User: The target is a Sel1 repeat family protein from Acinetobacter.

Target sequence: MAFAINDLDTGLKAYYQKNYKVAFDSFEKSAKAGYSFSQNEYGLLFAEGLGVEQDYYKAYAWISVAAETENDQAIKNLKNFTQIFNIQEMKKAKELANQYKTLYLK

Starting nanobody sequence: QVQLQESGGGLVQAGGSLRLSCAASGSTSSILAMGWYRQAPGKEREFVAAIFVGGSTFYADSVKGRFTISRDNAKNTVYLQMNSLKPEDTAVYYCAVAKSLPNEFSYWGQGTQVTVSS

Computed backbone of the complex, before any changes:
Amino acid sequence: MAFAINDLDTGLKAYYQKNYKVAFDSFEKSAKAGYSFSQNEYGLLFAEGLGVEQDYYKAYAWISVAAETENDQAIKNLKNFTQIFNIQEMKKAKELANQYKTLYLK
Amino acid sequence: QVQLQESGGGLVQAGGSLRLSCAASGSTSSILAMGWYRQAPGKEREFVAAIFVGGSTFYADSVKGRFTISRDNAKNTVYLQMNSLKPEDTAVYYCAVAKSLPNEFSYWGQGTQVTVSS
């Protein structure tokens, strides 16, 4: 409970300081623990290539997990991918998102 | 969709104290961070302090040890306690809220003037 939110806060602080590697590592821990705020922010790091090589498929997948628990920002962010992916890419992205939902929804 | 209302600014002598408040209303359920920025005449807006959703705080070097940020979770209100004020702290102070990291601080109050006299 308190320890998992500490990983989120550590990631947020690191991101503000532009220490993206620390932000990436901290958000990963919190996202895998099931926190939708962290899942959205972790996905955004993949979308922007901050602290990690850019990967729109992983970005979509993580943001989709956050959106499943009705995170408002994640739902809004998913809409942006309709401008990024063509039909075949969107199908691939949704397949990865379904795998992530199986693994990380708590 | 977040509205921010600052209060507590004013005129104070050097060495004095002020406490700023900022109440957030509207769509507040997804707030990741609340913070304070300031802008002196002829200068760019600069970071002062932030408090993150888990309670961690971060300060600019110029205010560390003199300013304290805190939050009342029940009221969605952030406070900035400003002690040992210097003329260099004179500025308009803005409350800010972040809901998403690419748009770090996207919601801003109208500002409150703090003036520190010699």

Model: Every structure and binding outcome here is a prediction from a modeled interface, not a measurement.

User: Numbering the nanobody sequentially, what does F58L do in the first step?

Model: The predicted effect is positive. In CDR2, F58 lies against target K13, Y16 and Q17. Leucine keeps K13 and Q17 but gives up Y16 in this model, so a smaller hydrophobic side chain seems to suffice, though the contacts don't explain the gain. F58L becomes the reference.

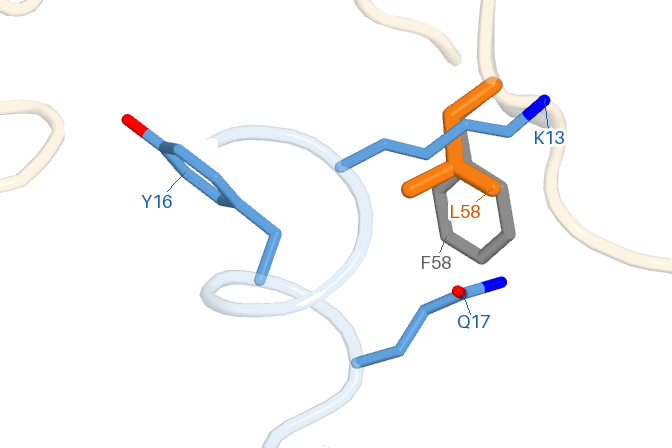
F58L beside target K13, Y16 and Q17, with the old side chain gray, the new one orange and target residues blue. The close-ups each come from a single predicted structure, whose polar contacts are dashed; a bond that most other predictions lack is treated as absent in the text.

User: What about S30N/L101I/E104D?

Model: It ranks about the same, so the reference stays. In CDR1, N30 meets target F37 more fully than serine does. In CDR3, I101 trades target L12 and Y16 for L45, keeping Y15, F27, E41 and the backbone hydrogen bond to E41. This largely hydrophobic patch appears to accept either isomer. Neither acid at binder position 104 makes lasting contact.

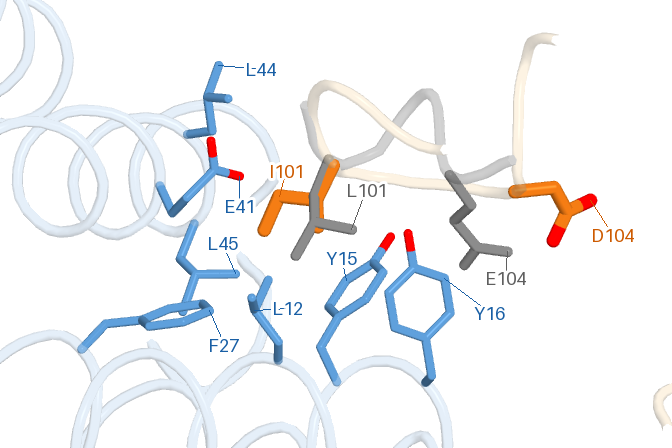
L101I and E104D, with target L12, Y15, Y16, F27, E41 and L45.

User: And G54D/T57S/L101G?

Model: The calculation strongly disfavors it, and it yields no reliable pose. In the reference, the backbones of binder G54 and T57 hydrogen-bond to target D9 and K13. Aspartate could repel D9, while glycine removes the L101 side chain from its patch. Either might be costly, but this step can't separate them.

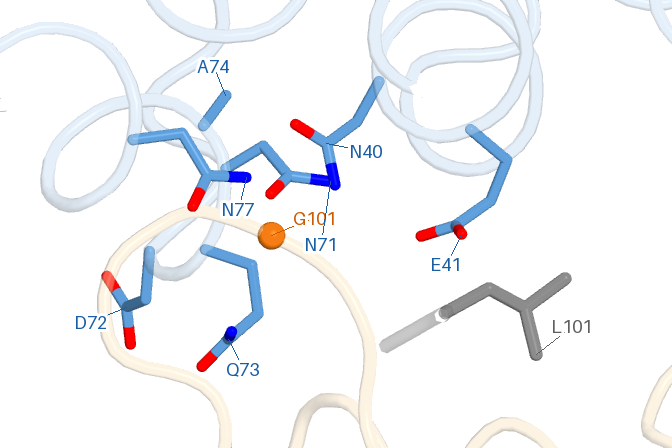
L101G laid onto the earlier design's pose, with target N40, E41, Q73 and N77.

User: How does S30A/F52I/T57Q fare?

Model: It ranks far worse, with no trustworthy placement on the target. Binder S30 only grazes target F37, and T57 bonds through its backbone, whereas the F52 ring covers target L12, K13 and Y16. Losing that broad surface is a plausible cause, although untested alone.

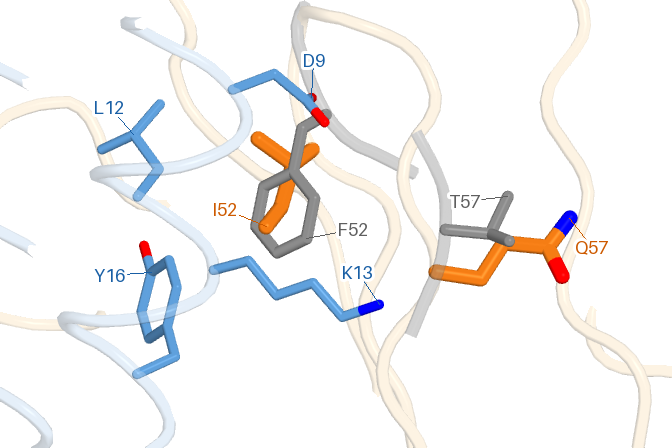
F52I and T57Q near target D9, L12, K13 and Y16.

User: What does G54K do by itself?

Model: It is predicted to be very damaging, and the pose becomes uncertain. Lysine might seem a good partner for target D9, but G54 binds that residue through its backbone. The loop probably needs glycine's small size or its access to unusual backbone angles.

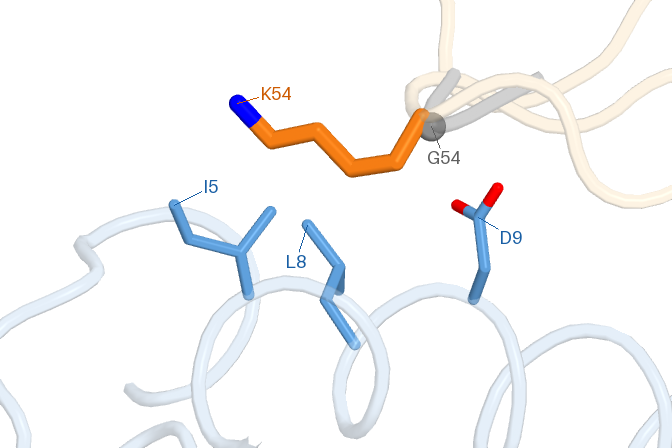
G54K beside target I5, L8 and D9.

User: And S30N alone?

Model: The predicted effect is neutral. Asparagine again turns a glancing touch on target F37 into fuller contact, which apparently adds little. The reference still carries only F58L.

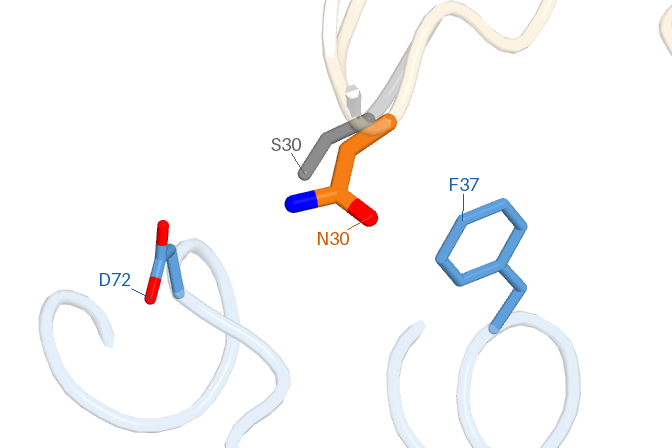
S30N with target F37 and D72.

User: What happens with S30H/A33S/V53I?

Model: The calculation strongly favors it, making it the new reference. Binder H30 rests against target F37 and D72. S33 adds a hydroxyl that hydrogen-bonds to target Y16, which alanine only brushes. I53 keeps target L8 and extends to F37, though valine's backbone bond to D9 goes. Elsewhere, binder S100 gains a hydrogen bond to target N40, and L101 loses target F27. The Y16 bond and wider hydrophobic coverage may both help, but neither is isolated.

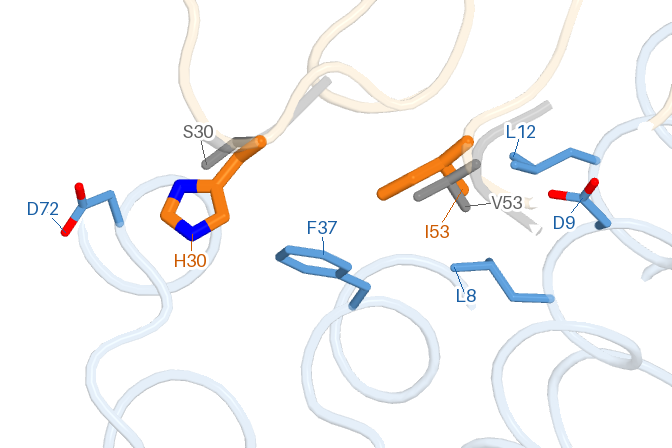
V53I and S30H among target L8, D9, L12, F37 and D72.

User: How about G54N/A98Y/F105A?

Model: The predicted effect is strongly negative, and no dependable pose emerges. In CDR3, A98 and F105 only skim target Y16 and N77, respectively. Tyrosine might crowd the site, but replacing G54, with its backbone bond to target D9, is already a suspect after G54K.

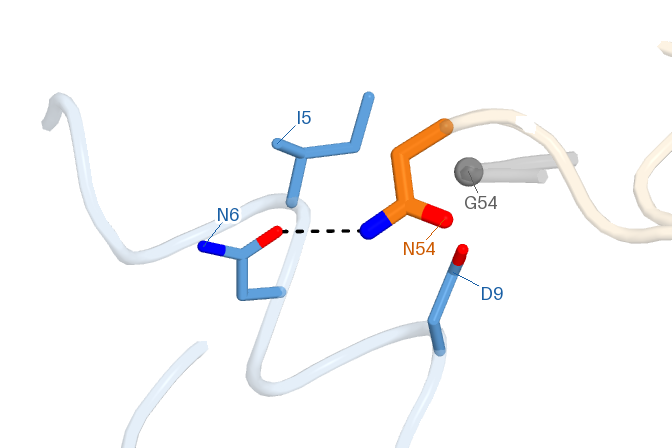
G54N near target I5, N6 and D9.

User: What does S29T/L32K/S56G give?

Model: It ranks far below the reference, without a credible pose. Binder S29 hardly reaches target D72, but L32 nestles against L12, F37 and E41, and S56 hydrogen-bonds to D9 through both backbone and side chain. Lysine would bring charge into a mostly nonpolar spot, despite E41 nearby, and glycine removes the serine hydroxyl. Either could account for the drop.

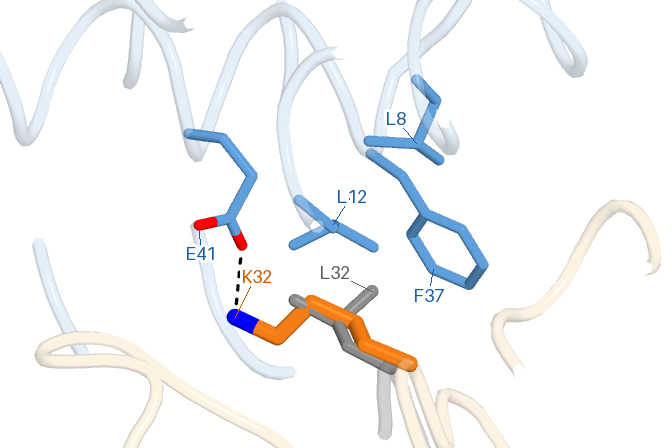
L32K among target L8, L12, F37 and E41.

User: And G55Y/L58R/K99G?

Model: This is predicted to be highly damaging, leaving the binding mode unresolved. In the reference, G55 has a backbone bond to target D9, L58 touches K13 and Q17, and K99 touches Q73. Tyrosine may distort the tight CDR2 turn, arginine may repel K13, and glycine would shed the Q73 contact. Their shares are unknown.

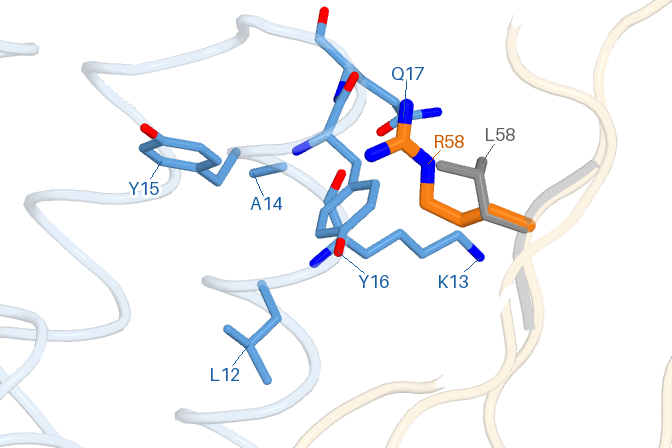
L58R laid onto the earlier design's pose, with target K13, Y16 and Q17.

User: What about H30N/S100T/N103L?

Model: It ranks worse. Binder N30 keeps target F37 but loses D72. T100 replaces serine's hydrogen bond to target N40 with one to E41 and touches Q73, while L103 reaches Y16, where asparagine has no steady partner. Binder K99 and P102 lose target Q73 and E48, so a shift in CDR3 may offset the new contacts.

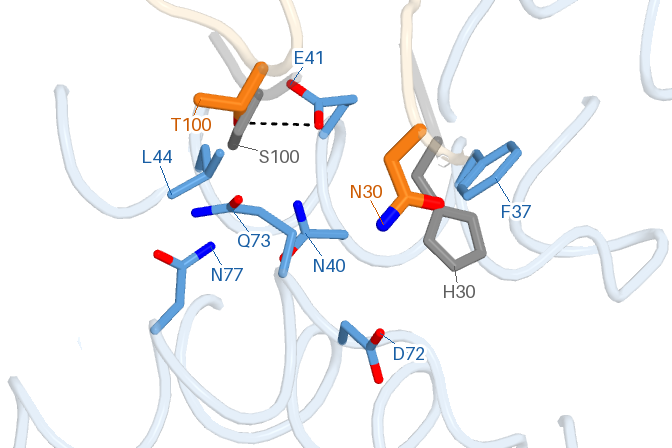
S100T and H30N with target F37, N40, E41, D72 and Q73.

User: What does S33N do?

Model: The calculation disfavors it heavily. The hydrogen bond from binder S33 to target Y16 disappears, and asparagine merely grazes L12. Polarity alone seems insufficient: serine probably has the right length, while the larger amide fits poorly.

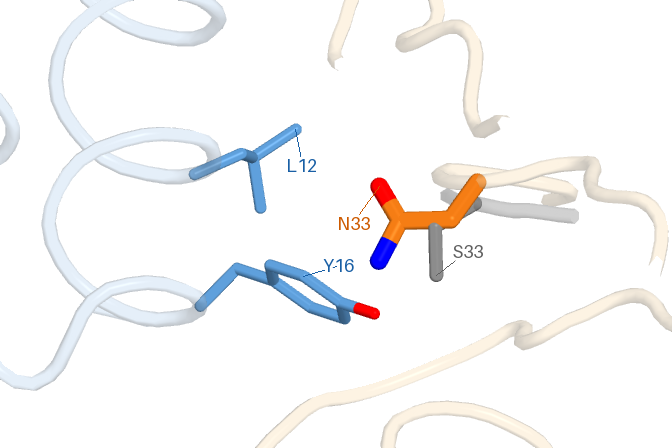
S33N beside target L12 and Y16.

User: How does A98I/N103L/F105N compare?

Model: It is predicted to be advantageous and becomes the reference. Binder L103 now lies against target Y15 and Y16, aromatic surfaces that suit leucine. I98 only brushes Y16, as alanine does, and N105 gives up a faint contact with target N77. Binder F52 gains target D9, L101 regains F27, and P102 loses E48. L103 is an appealing explanation, but it also appears in a combination that ranks worse, so the credit stays with the set.

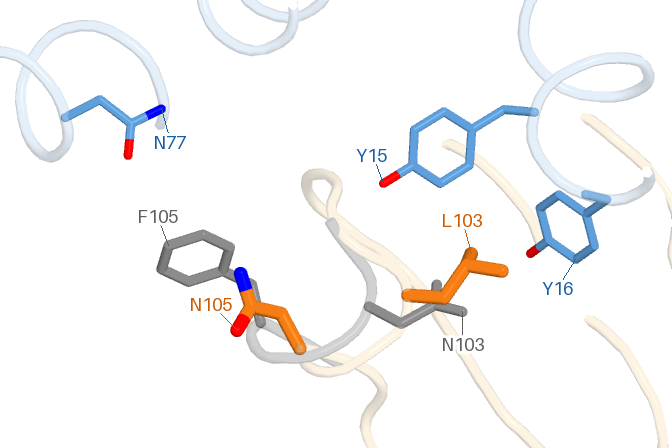
N103L and F105N with target Y15, Y16 and N77.

User: What if H30S restores the starting residue?

Model: It is predicted to be tolerated, with no real change in rank, so the reference keeps H30. Serine retains target F37 and hydrogen-bonds to D72, and binder K99 forms a salt bridge with D72. Histidine looks dispensable here, suggesting that the earlier large gain owes more to A33S, V53I or both.

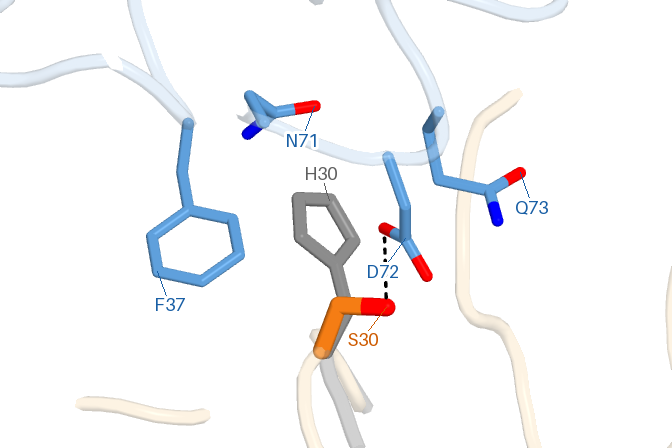
H30S near target F37, N71, D72 and Q73.

User: And L58D/I98L/L103F?

Model: It ranks much worse. In this reference, L58 contacts target K13, Y16 and Q17, whereas aspartate only skims K13 and Q17, with no salt bridge to the lysine. L98 loses isoleucine's faint touch on Y16, and F103 keeps Y15 and Y16. Lost hydrophobic packing at binder position 58 is the most visible candidate, though not isolated.

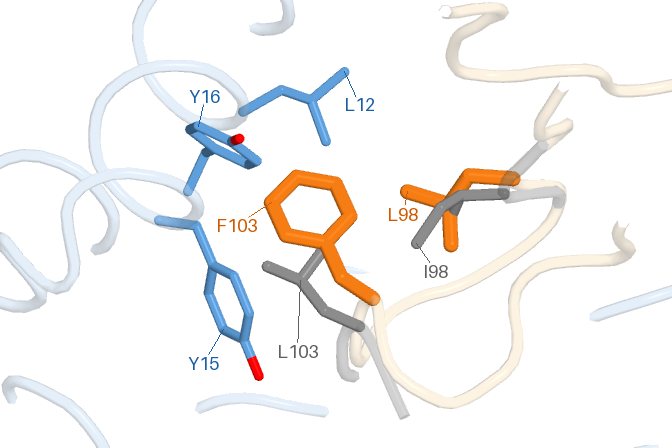
L103F and I98L beside target L12, Y15 and Y16.

User: What comes of G54L/L58N/I98A?

Model: The predicted effect is sharply negative, with no convincing pose. I98A restores the starting residue at a marginal contact with target Y16, and L58N puts a polar group where leucine covers K13, Y16 and Q17. G54L may be enough by itself, since every variant replacing that glycine beside target D9 loses a reliable pose.

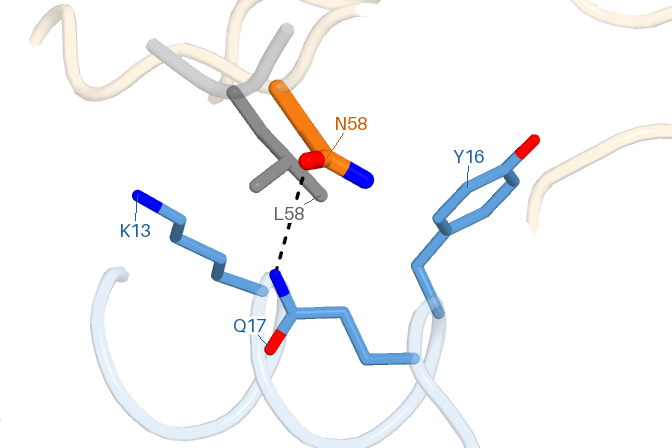
L58N with target K13, Y16 and Q17.

User: How about H30N/I98R/S100T?

Model: The calculation disfavors it. Binder N30 keeps target F37, R98 leans on and hydrogen-bonds to Y16, and T100 keeps Q73 while adding hydrogen bonds to N40 and E41. These contacts don't explain the decline. Both steps containing H30N/S100T rank worse, and asparagine at position 30 is neutral earlier, which casts some suspicion on T100.

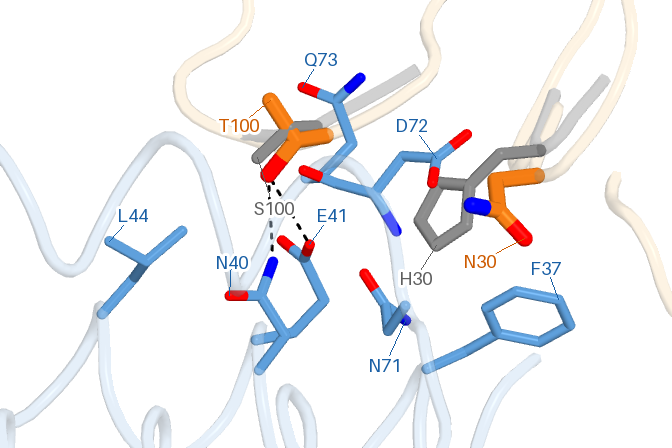
S100T and H30N with target F37, N40, E41 and Q73.

User: Which design is best overall, and what does this target want?

Model: The best carries S30H/A33S/V53I/F58L/A98I/N103L/F105N. It ranks far better than the start and has a confidently predicted interface.

Its sequence is: QVQLQESGGGLVQAGGSLRLSCAASGSTSHILSMGWYRQAPGKEREFVAAIFIGGSTLYADSVKGRFTISRDNAKNTVYLQMNSLKPEDTAVYYCAVIKSLPLENSYWGQGTQVTVSS

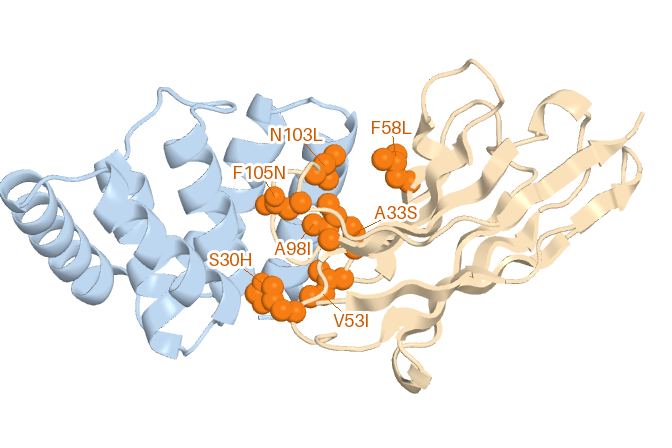
The whole final complex, with the target pale blue, the binder pale orange and side chains that differ from the start as orange spheres.

The predictions favor a compact CDR2 turn, binder G54, G55 and S56, hydrogen-bonding to target D9, with the T57 backbone holding K13. The evidence is clearest for keeping glycine at 54. They also favor serine at binder position 33, bonding to target Y16, which framework F47 and CDR2 A50 help surround.

Around those bonds, the favored designs use hydrophobic side chains: binder L32 on target L12, F37 and E41; F52 across L12, K13 and Y16; I53 on L8 and F37; and L58 along K13, Y16 and Q17. In CDR3, leucine or possibly isoleucine at 101 covers target Y15 and F27 while its backbone bonds to E41, and L103 meets Y15 and Y16. Binder position 30 accepts several small or polar residues.

The calculations argue against replacing G54 or putting asparagine at 33. Less certainly, because these mutations come in combinations, they discourage charge at 32 or 58, shrinking F52 or L101, and threonine at 100. Extra hydrogen bonds alone do not ensure better predicted binding.